Mutational analysis of a minibinder against a Pseudoalteromonas response regulator

The target was a DNA-binding response regulator from Pseudoalteromonas. Its site was a mostly helical surface, rich in nonpolar side chains, which an 80-residue minibinder engaged through its first and third helices.

Target sequence: MKILVADDHHIVRQGLLALIQAANVGTIIADVDSGERAWQYIISHQPDIAILDITMGEVSGLSVCQRIKARRLKTRVILLTMHSDIKVIDTALEAGAHGYLLKSDAFNSLTNAIQTVQAGRQYLSADNQSELQSYRNNKTDFDLTIREKEIIRYISLGQTNKQIAETLYISAKTVDAHRTRIMKKLGFNKTAQLVRFAIEEGLSL

Starting binder sequence: DEDDEEEKRKRALSLASAMYRLAMAIMEFEKNGGSSESASSLDELIRKLLDVNNAVDSVSYRKVKRFFKEIKEYIEEVLQ

The predicted pose of the binder on its target:
Amino acid sequence: MKILVADDHHIVRQGLLALIQAANVGTIIADVDSGERAWQYIISHQPDIAILDITMGEVSGLSVCQRIKARRLKTRVILLTMHSDIKVIDTALEAGAHGYLLKSDAFNSLTNAIQTVQAGRQYLSADNQSELQSYRNNKTDFDLTIREKEIIRYISLGQTNKQIAETLYISAKTVDAHRTRIMKKLGFNKTAQLVRFAIEEGLSL
Amino acid sequence: DEDDEEEKRKRALSLASAMYRLAMAIMEFEKNGGSSESASSLDELIRKLLDVNNAVDSVSYRKVKRFFKEIKEYIEEVLQ
Repeated sequence: MKILVADDHHIVRQGLLALIQAANVGTIIADVDSGERAWQYIISHQPDIAILDITMGEVSGLSVCQRIKARRLKTRVILLTMHSDIKVIDTALEAGAHGYLLKSDAFNSLTNAIQTVQAGRQYLSADNQSELQSYRNNKTDFDLTIREKEIIRYISLGQTNKQIAETLYISAKTVDAHRTRIMKKLGFNKTAQLVRFAIEEGLSL
Repeated sequence: DEDDEEEKRKRALSLASAMYRLAMAIMEFEKNGGSSESASSLDELIRKLLDVNNAVDSVSYRKVKRFFKEIKEYIEEVLQ
């Protein structure tokens, strides 16, 4: 079982390595400090499991999940987060994440999460499973694709069309087309409305 | 023997768990700019993790990071 660990906080990353080693649930083949480096490693070496902090600067763990899914790579992703937001959990699972847990709970739950995902099952805490089902029964469908949610995130972080294009490896014209389509779907005509929406829906992480 | 090796692994896992909780406490301290509130929370967590009584007053940010490194080295040694 080959494991990649990605977290932009050095000491937390070292703590994660210690947990995995002591639990003897796999071999850590690399640890990296950014989403871009995590992605480059995944596409080159295809670890069995990637344990990713969801927020790692410009390239999030969520973005890495989306890239894995788009390329149909076999790497399974466990996302770690500082905050539990059920909208973020739902988005992460749609992006192809195989596990989702709080960083604060990793000391107690990471071993089980790895074993669950290794067995081909999805890992969520019992509380998250119940909350997710309730959320999905009652959620309003905005009909946003995963790519559209990702673009909304970068807009909310203050990135320009050029910066978004560079990050996503698409043209600025394509970003502008996505932006127009998003605004139409949401009924917005000002970027400020979109930024406020991103914050309210948990898309700005 | 086999019981001794399993006990060593259980202790290593317990220490790794404590190390990770300590790492999270250090991150929170740094994130809050080393505020007095963050320092108090960090001291309390370290006390609980180390099962020490009033040693919290002697613990500093520098000592906490040194202890983190010592635990990390011990865990690595046990798991060779």

At the outset, binder helix 1 ran along the target from H9 to A23 and also reached target M82, K103, A106 and F107. Helix 3 met target I11, Q14, Q21 and A22. All structures and binding changes described here were computed predictions, not experimental observations.

1. The M19->N + Y20->W + M24->Y variant was predicted to be a far worse binder than the starting design. In helix 1, M19 had touched target Q14 and A18, and M24 target V12, M82 and K103. Binder Y20 had nestled among target V12, G15, L16, A106 and F107, hydrogen-bonding to the K103 backbone. The variant could not be placed reliably, so crowding by the larger rings remained a conjecture.

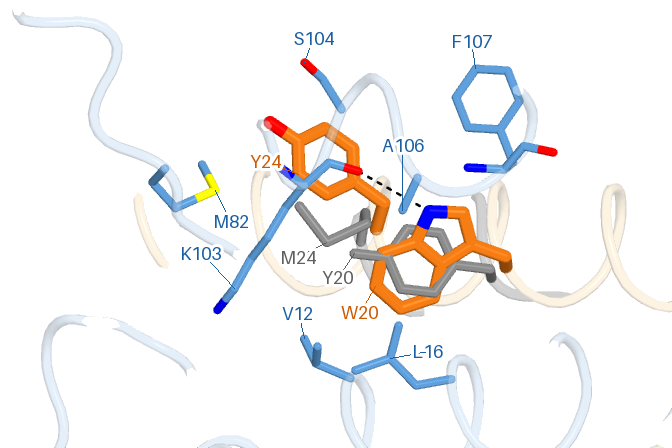
Y20->W and M24->Y near target V12, M82, K103 and F107, with old side chains in gray, new ones in orange and target residues in blue. In every panel, a dashed line is a polar contact in that particular model; the description keeps to bonds found in a majority of the models.

2. After M24->F, the binder was expected to bind as before. The ring kept target M82 and K103 but exchanged V12 for S104, apparently an even trade, and the mutation was not kept.

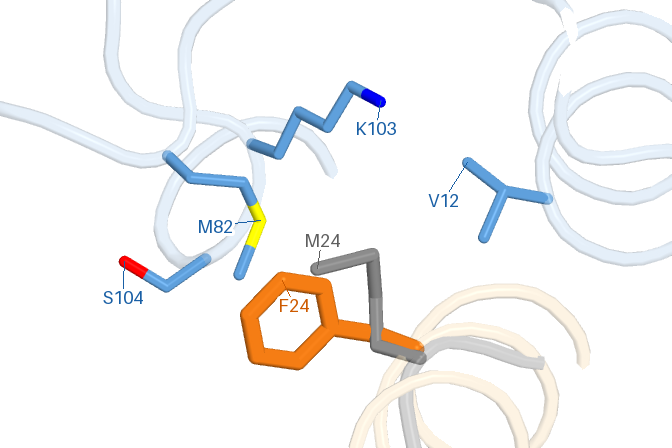
M24->F beside target V12, M82, K103 and S104.

3. With K63->Y, predicted binding was comparable to that of the starting design. In helix 3, a lysine without a stable partner became a tyrosine lying against target L17, A18, Q21 and I28. The contacts did not explain why this added packing brought no benefit, and the starting design stood.

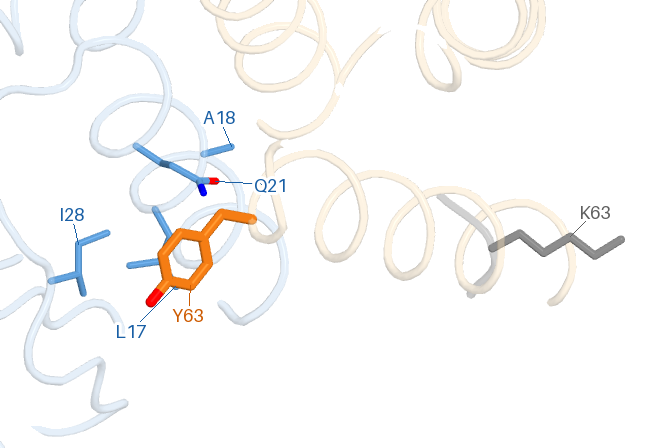
K63->Y near target L17, A18, Q21 and I28, with the old binder superimposed on the new pose.

4. The A12->P + R21->K + I75->V variant looked, in the model, like a worse binder than the starting design. Position 12 still grazed target A22 and position 21 still met target F107, while position 75 lost a marginal contact with target A18. Proline lacks the amide hydrogen that a helix uses and may have destabilized helix 1, although it was not tested alone.

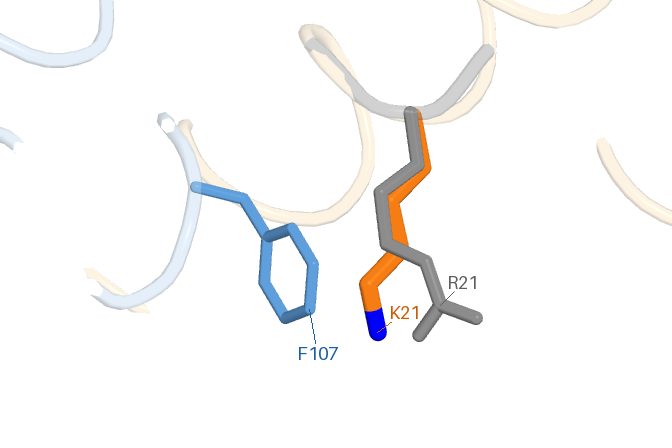
R21->K beside target F107.

5. After Y20->S + A23->V + I75->F, the binder was predicted to bind far more loosely. No dependable pose emerged. Binder A23 had rested on target I11 and I75 had skimmed target A18, but the likeliest loss was at position 20, where serine could hardly fill the space left by tyrosine.

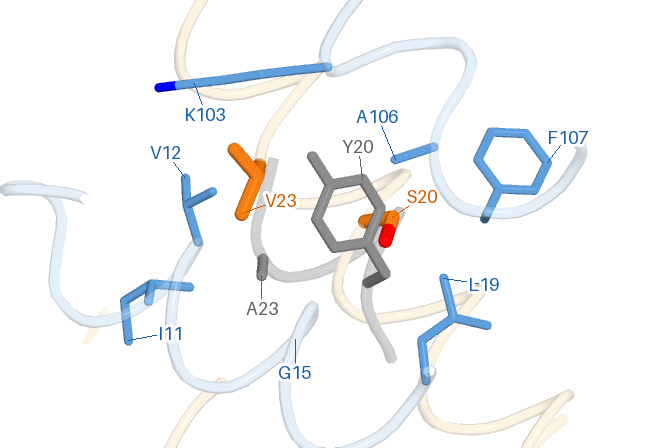
Y20->S and A23->V near target I11, G15, K103 and F107.

6. With V59->T + R62->P + K63->Y, predicted binding was far better, and this became the best design so far. None of the old residues had engaged the target steadily. Loop residue T59 still did not, but P62 met target Q21, and Y63 lay against target L17, Q21 and I28 with a backbone hydrogen bond to Q21. Binder Y61 also gained target Q21 and A22, while binder A23 and I26 drew away from target I11. Because tyrosine alone had been neutral, the gain seemed to need at least one of its companions. Proline often suits the start of a helix and may have set this segment in position.

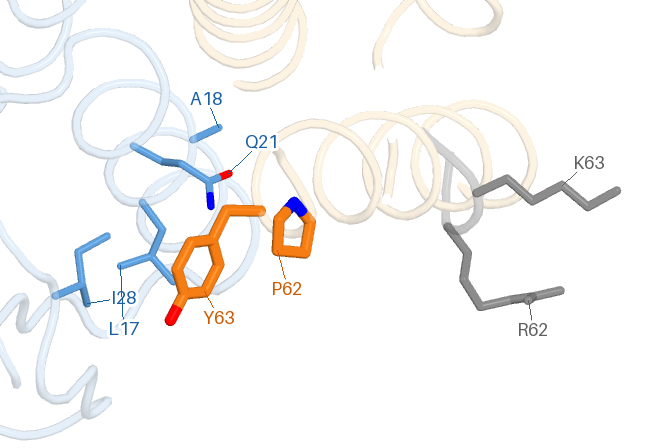
R62->P and K63->Y near target L17, A18, Q21 and I28, with the old binder overlaid on the new pose.

7. The N53->H variant was modelled as neither a better nor a worse binder than the best design so far. This helix 2 position made no lasting target contact with either side chain, and asparagine was retained.

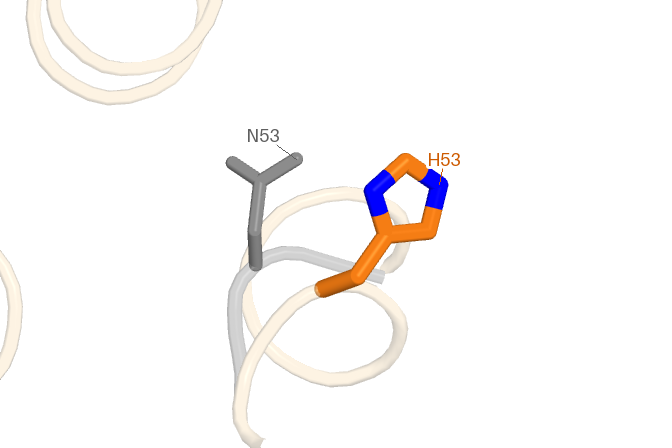
N53->H, with no target residue near enough to show.

8. After M24->F, the binder was expected to bind tighter, and the mutation was carried forward. Phenylalanine preserved the methionine's contacts with target V12, K103 and S104 and added M82. In trial 2 the same mutation had given up target V12, which suggested that the ring paid off when it could reach both nonpolar residues at once.

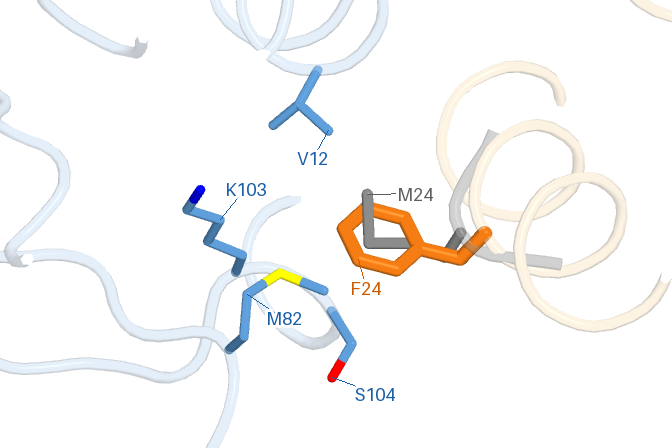
M24->F among target V12, M82, K103 and S104.

9. With S17->K + A23->L + I75->A, computed binding was better, and all three mutations were kept. Binder A23 had only brushed target I11, whereas leucine reached both I11 and V12. Position 17 stayed against target F107, and position 75 remained free of steady contact. Fuller coverage of the nonpolar patch was a plausible but unisolated cause, and the gain came despite losses elsewhere, including binder M27 with target H9.

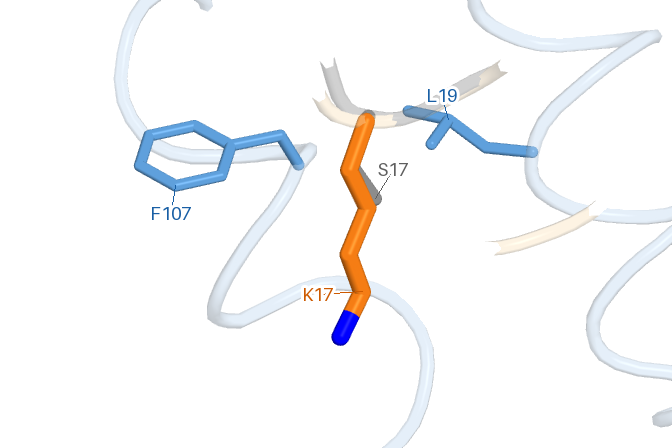
S17->K near target L19 and F107.

10. The K17->H + Y63->F + R66->I variant was predicted to be a worse binder than the best design so far. Histidine added target L19 and a hydrogen bond to the target F107 backbone, F63 kept the tyrosine's contacts, and position 66 still grazed target Q14. These contacts did not account for the decline.

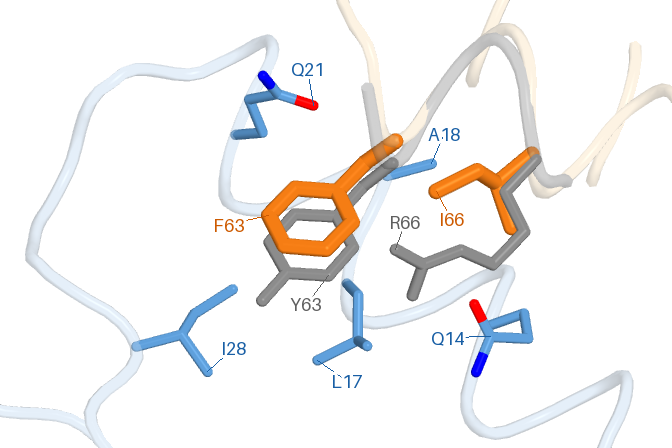
Y63->F and R66->I near target Q14, L17, Q21 and I28.

11. After K17->L + L23->A + F24->S, the binder was expected to bind far more loosely. Leucine added target L19, but alanine scarcely reached target I11, and serine lost every steady contact the ring had made. Binder Y20 also lost packing against target K103 and S104. Shrinking two adjacent nonpolar side chains probably hollowed out the interface.

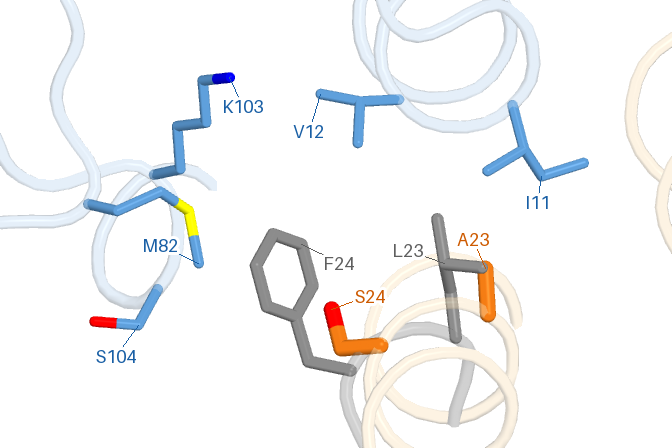
L23->A and F24->S near target I11, V12, M82 and K103.

12. With K17->F + Y63->F + E70->K, predicted binding was far poorer. Binder F17 gained target L19, but F63 shifted toward target A22, losing L17, I28 and the hydrogen bond to Q21. Binder Y61 lost its packing too, and lysine at position 70 did not reproduce the glutamate's hydrogen bond to target H10. Both the charge reversal and the disturbance around position 63 could have contributed.

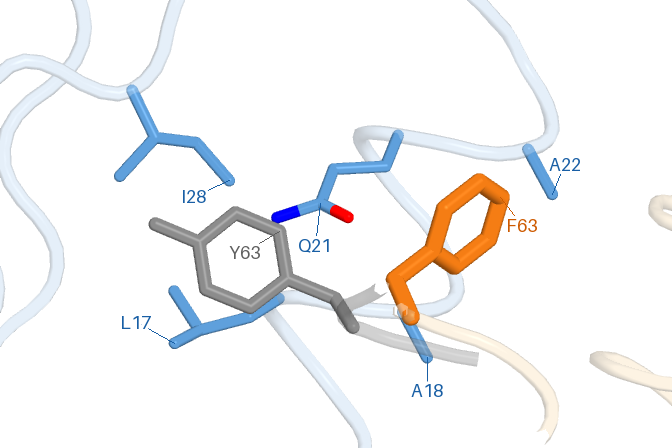
Y63->F near target L17, A18, Q21, A22 and I28.

13. The F24->L + V64->F + E70->Q variant looked, in the model, like a worse binder than the best design so far. Leucine touched target S104 and F107 but lost V12, M82 and K103. Binder F64 added target A22, and Q70 still hydrogen-bonded to target H10, yet binder Y63 lost its backbone bond to target Q21. The losses apparently outweighed the new packing.

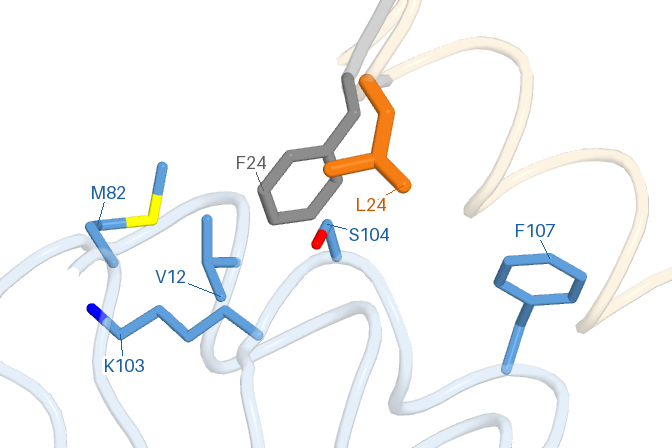
F24->L near target V12, M82, K103, S104 and F107.

14. After A12->V + Y63->F + F67->W, the binder was predicted to bind more loosely. Contacts at positions 12 and 63 were unchanged. In helix 3, tryptophan kept target Q14, G15 and A18 but replaced packing against I11 with a hydrogen bond to its backbone. Binder A16 lost target A18 and L19, perhaps because the added bulk displaced helix 1.

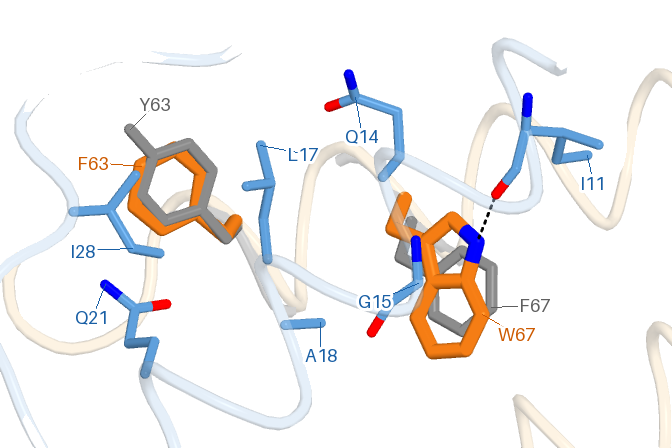
Y63->F and F67->W near target I11, Q14, A18 and Q21.

15. With R21->S, modelled binding was comparable, and the mutation was not kept. Serine gave up the arginine's contact with target F107, which therefore seemed dispensable.

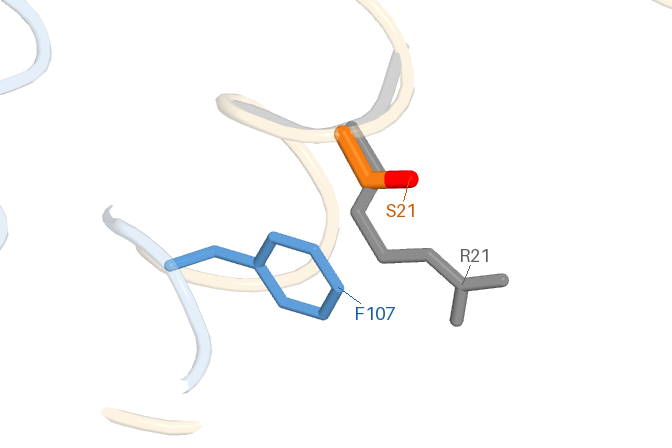
R21->S near target F107.

16. The F24->A variant was predicted to be a worse binder than the best design so far. Alanine retained only target S104, losing V12, M82 and K103. As a single mutation, it isolated the contribution of the ring.

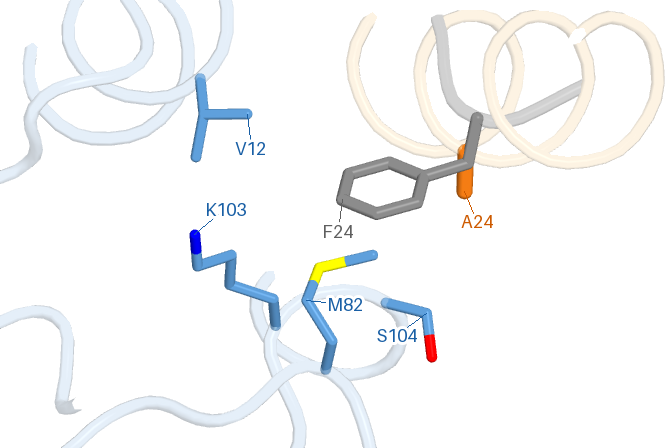
F24->A near target V12, M82, K103 and S104.

17. After S60->Q, the binder was expected to bind as before. Either loop residue merely skimmed target Q21, and binder Y63 lost target A18 at no evident cost. Serine was retained.

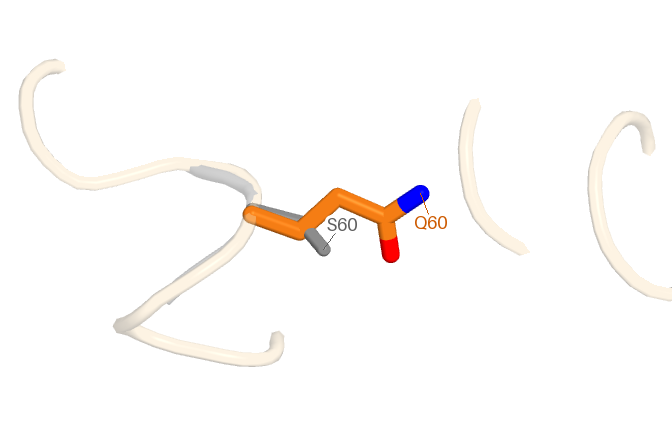
S60->Q, with no target residue close enough to draw.

18. With R21->Q, predicted binding was comparable, and arginine stayed. Glutamine preserved the contact with target F107. Together with trial 15, this suggested that the position did not need a positive charge.

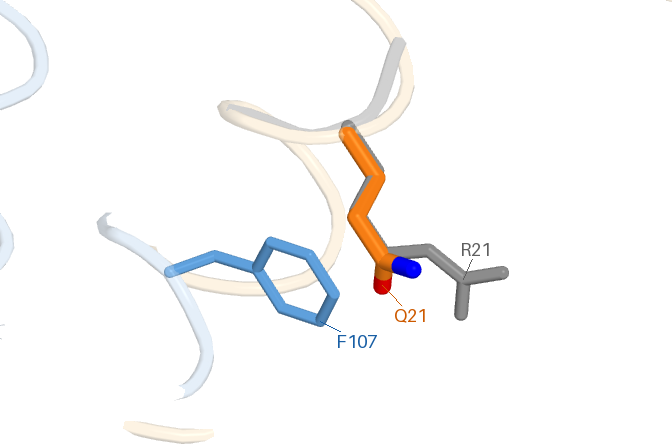
R21->Q beside target F107.

The best design overall emerged from trial 9 and was predicted to bind far better than the start. It carried S17->K + A23->L + M24->F + V59->T + R62->P + K63->Y + I75->A, and its interface was modelled with confidence.

Final binder sequence: DEDDEEEKRKRALSLAKAMYRLLFAIMEFEKNGGSSESASSLDELIRKLLDVNNAVDSTSYPYVKRFFKEIKEYAEEVLQ

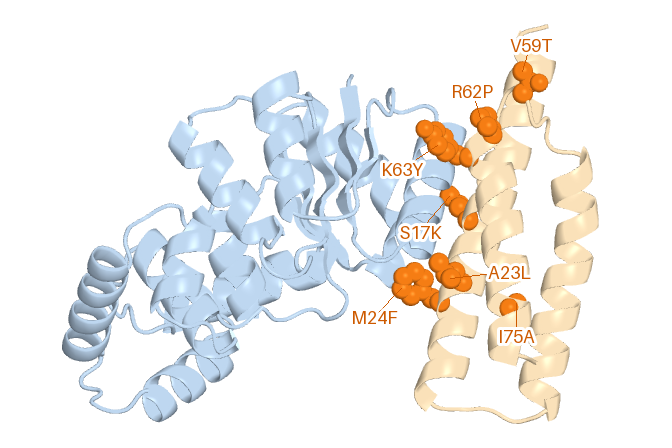
The final complex, with the target in pale blue, the binder in pale orange and the side chains that differ from the start as orange spheres.

In helix 1, the predictions favored large, mostly nonpolar side chains: tyrosine at 20, packed broadly and hydrogen-bonded to the target K103 backbone; leucine at 23, covering target I11 and V12; and phenylalanine at 24, spanning target V12 and M82. Of these, only position 24 was tested alone.

In helix 3, they favored proline at 62 with tyrosine at 63 around target Q21, phenylalanine at 67, and a hydrogen-bond partner for target H10 at 70, all inferred from combined mutations. Binder positions 21, 53 and 60 tolerated the changes tried. The predictions argued against small side chains at 24 and, less certainly, against replacing Y20 or Y63, placing proline within helix 1, or reversing the charge at 70.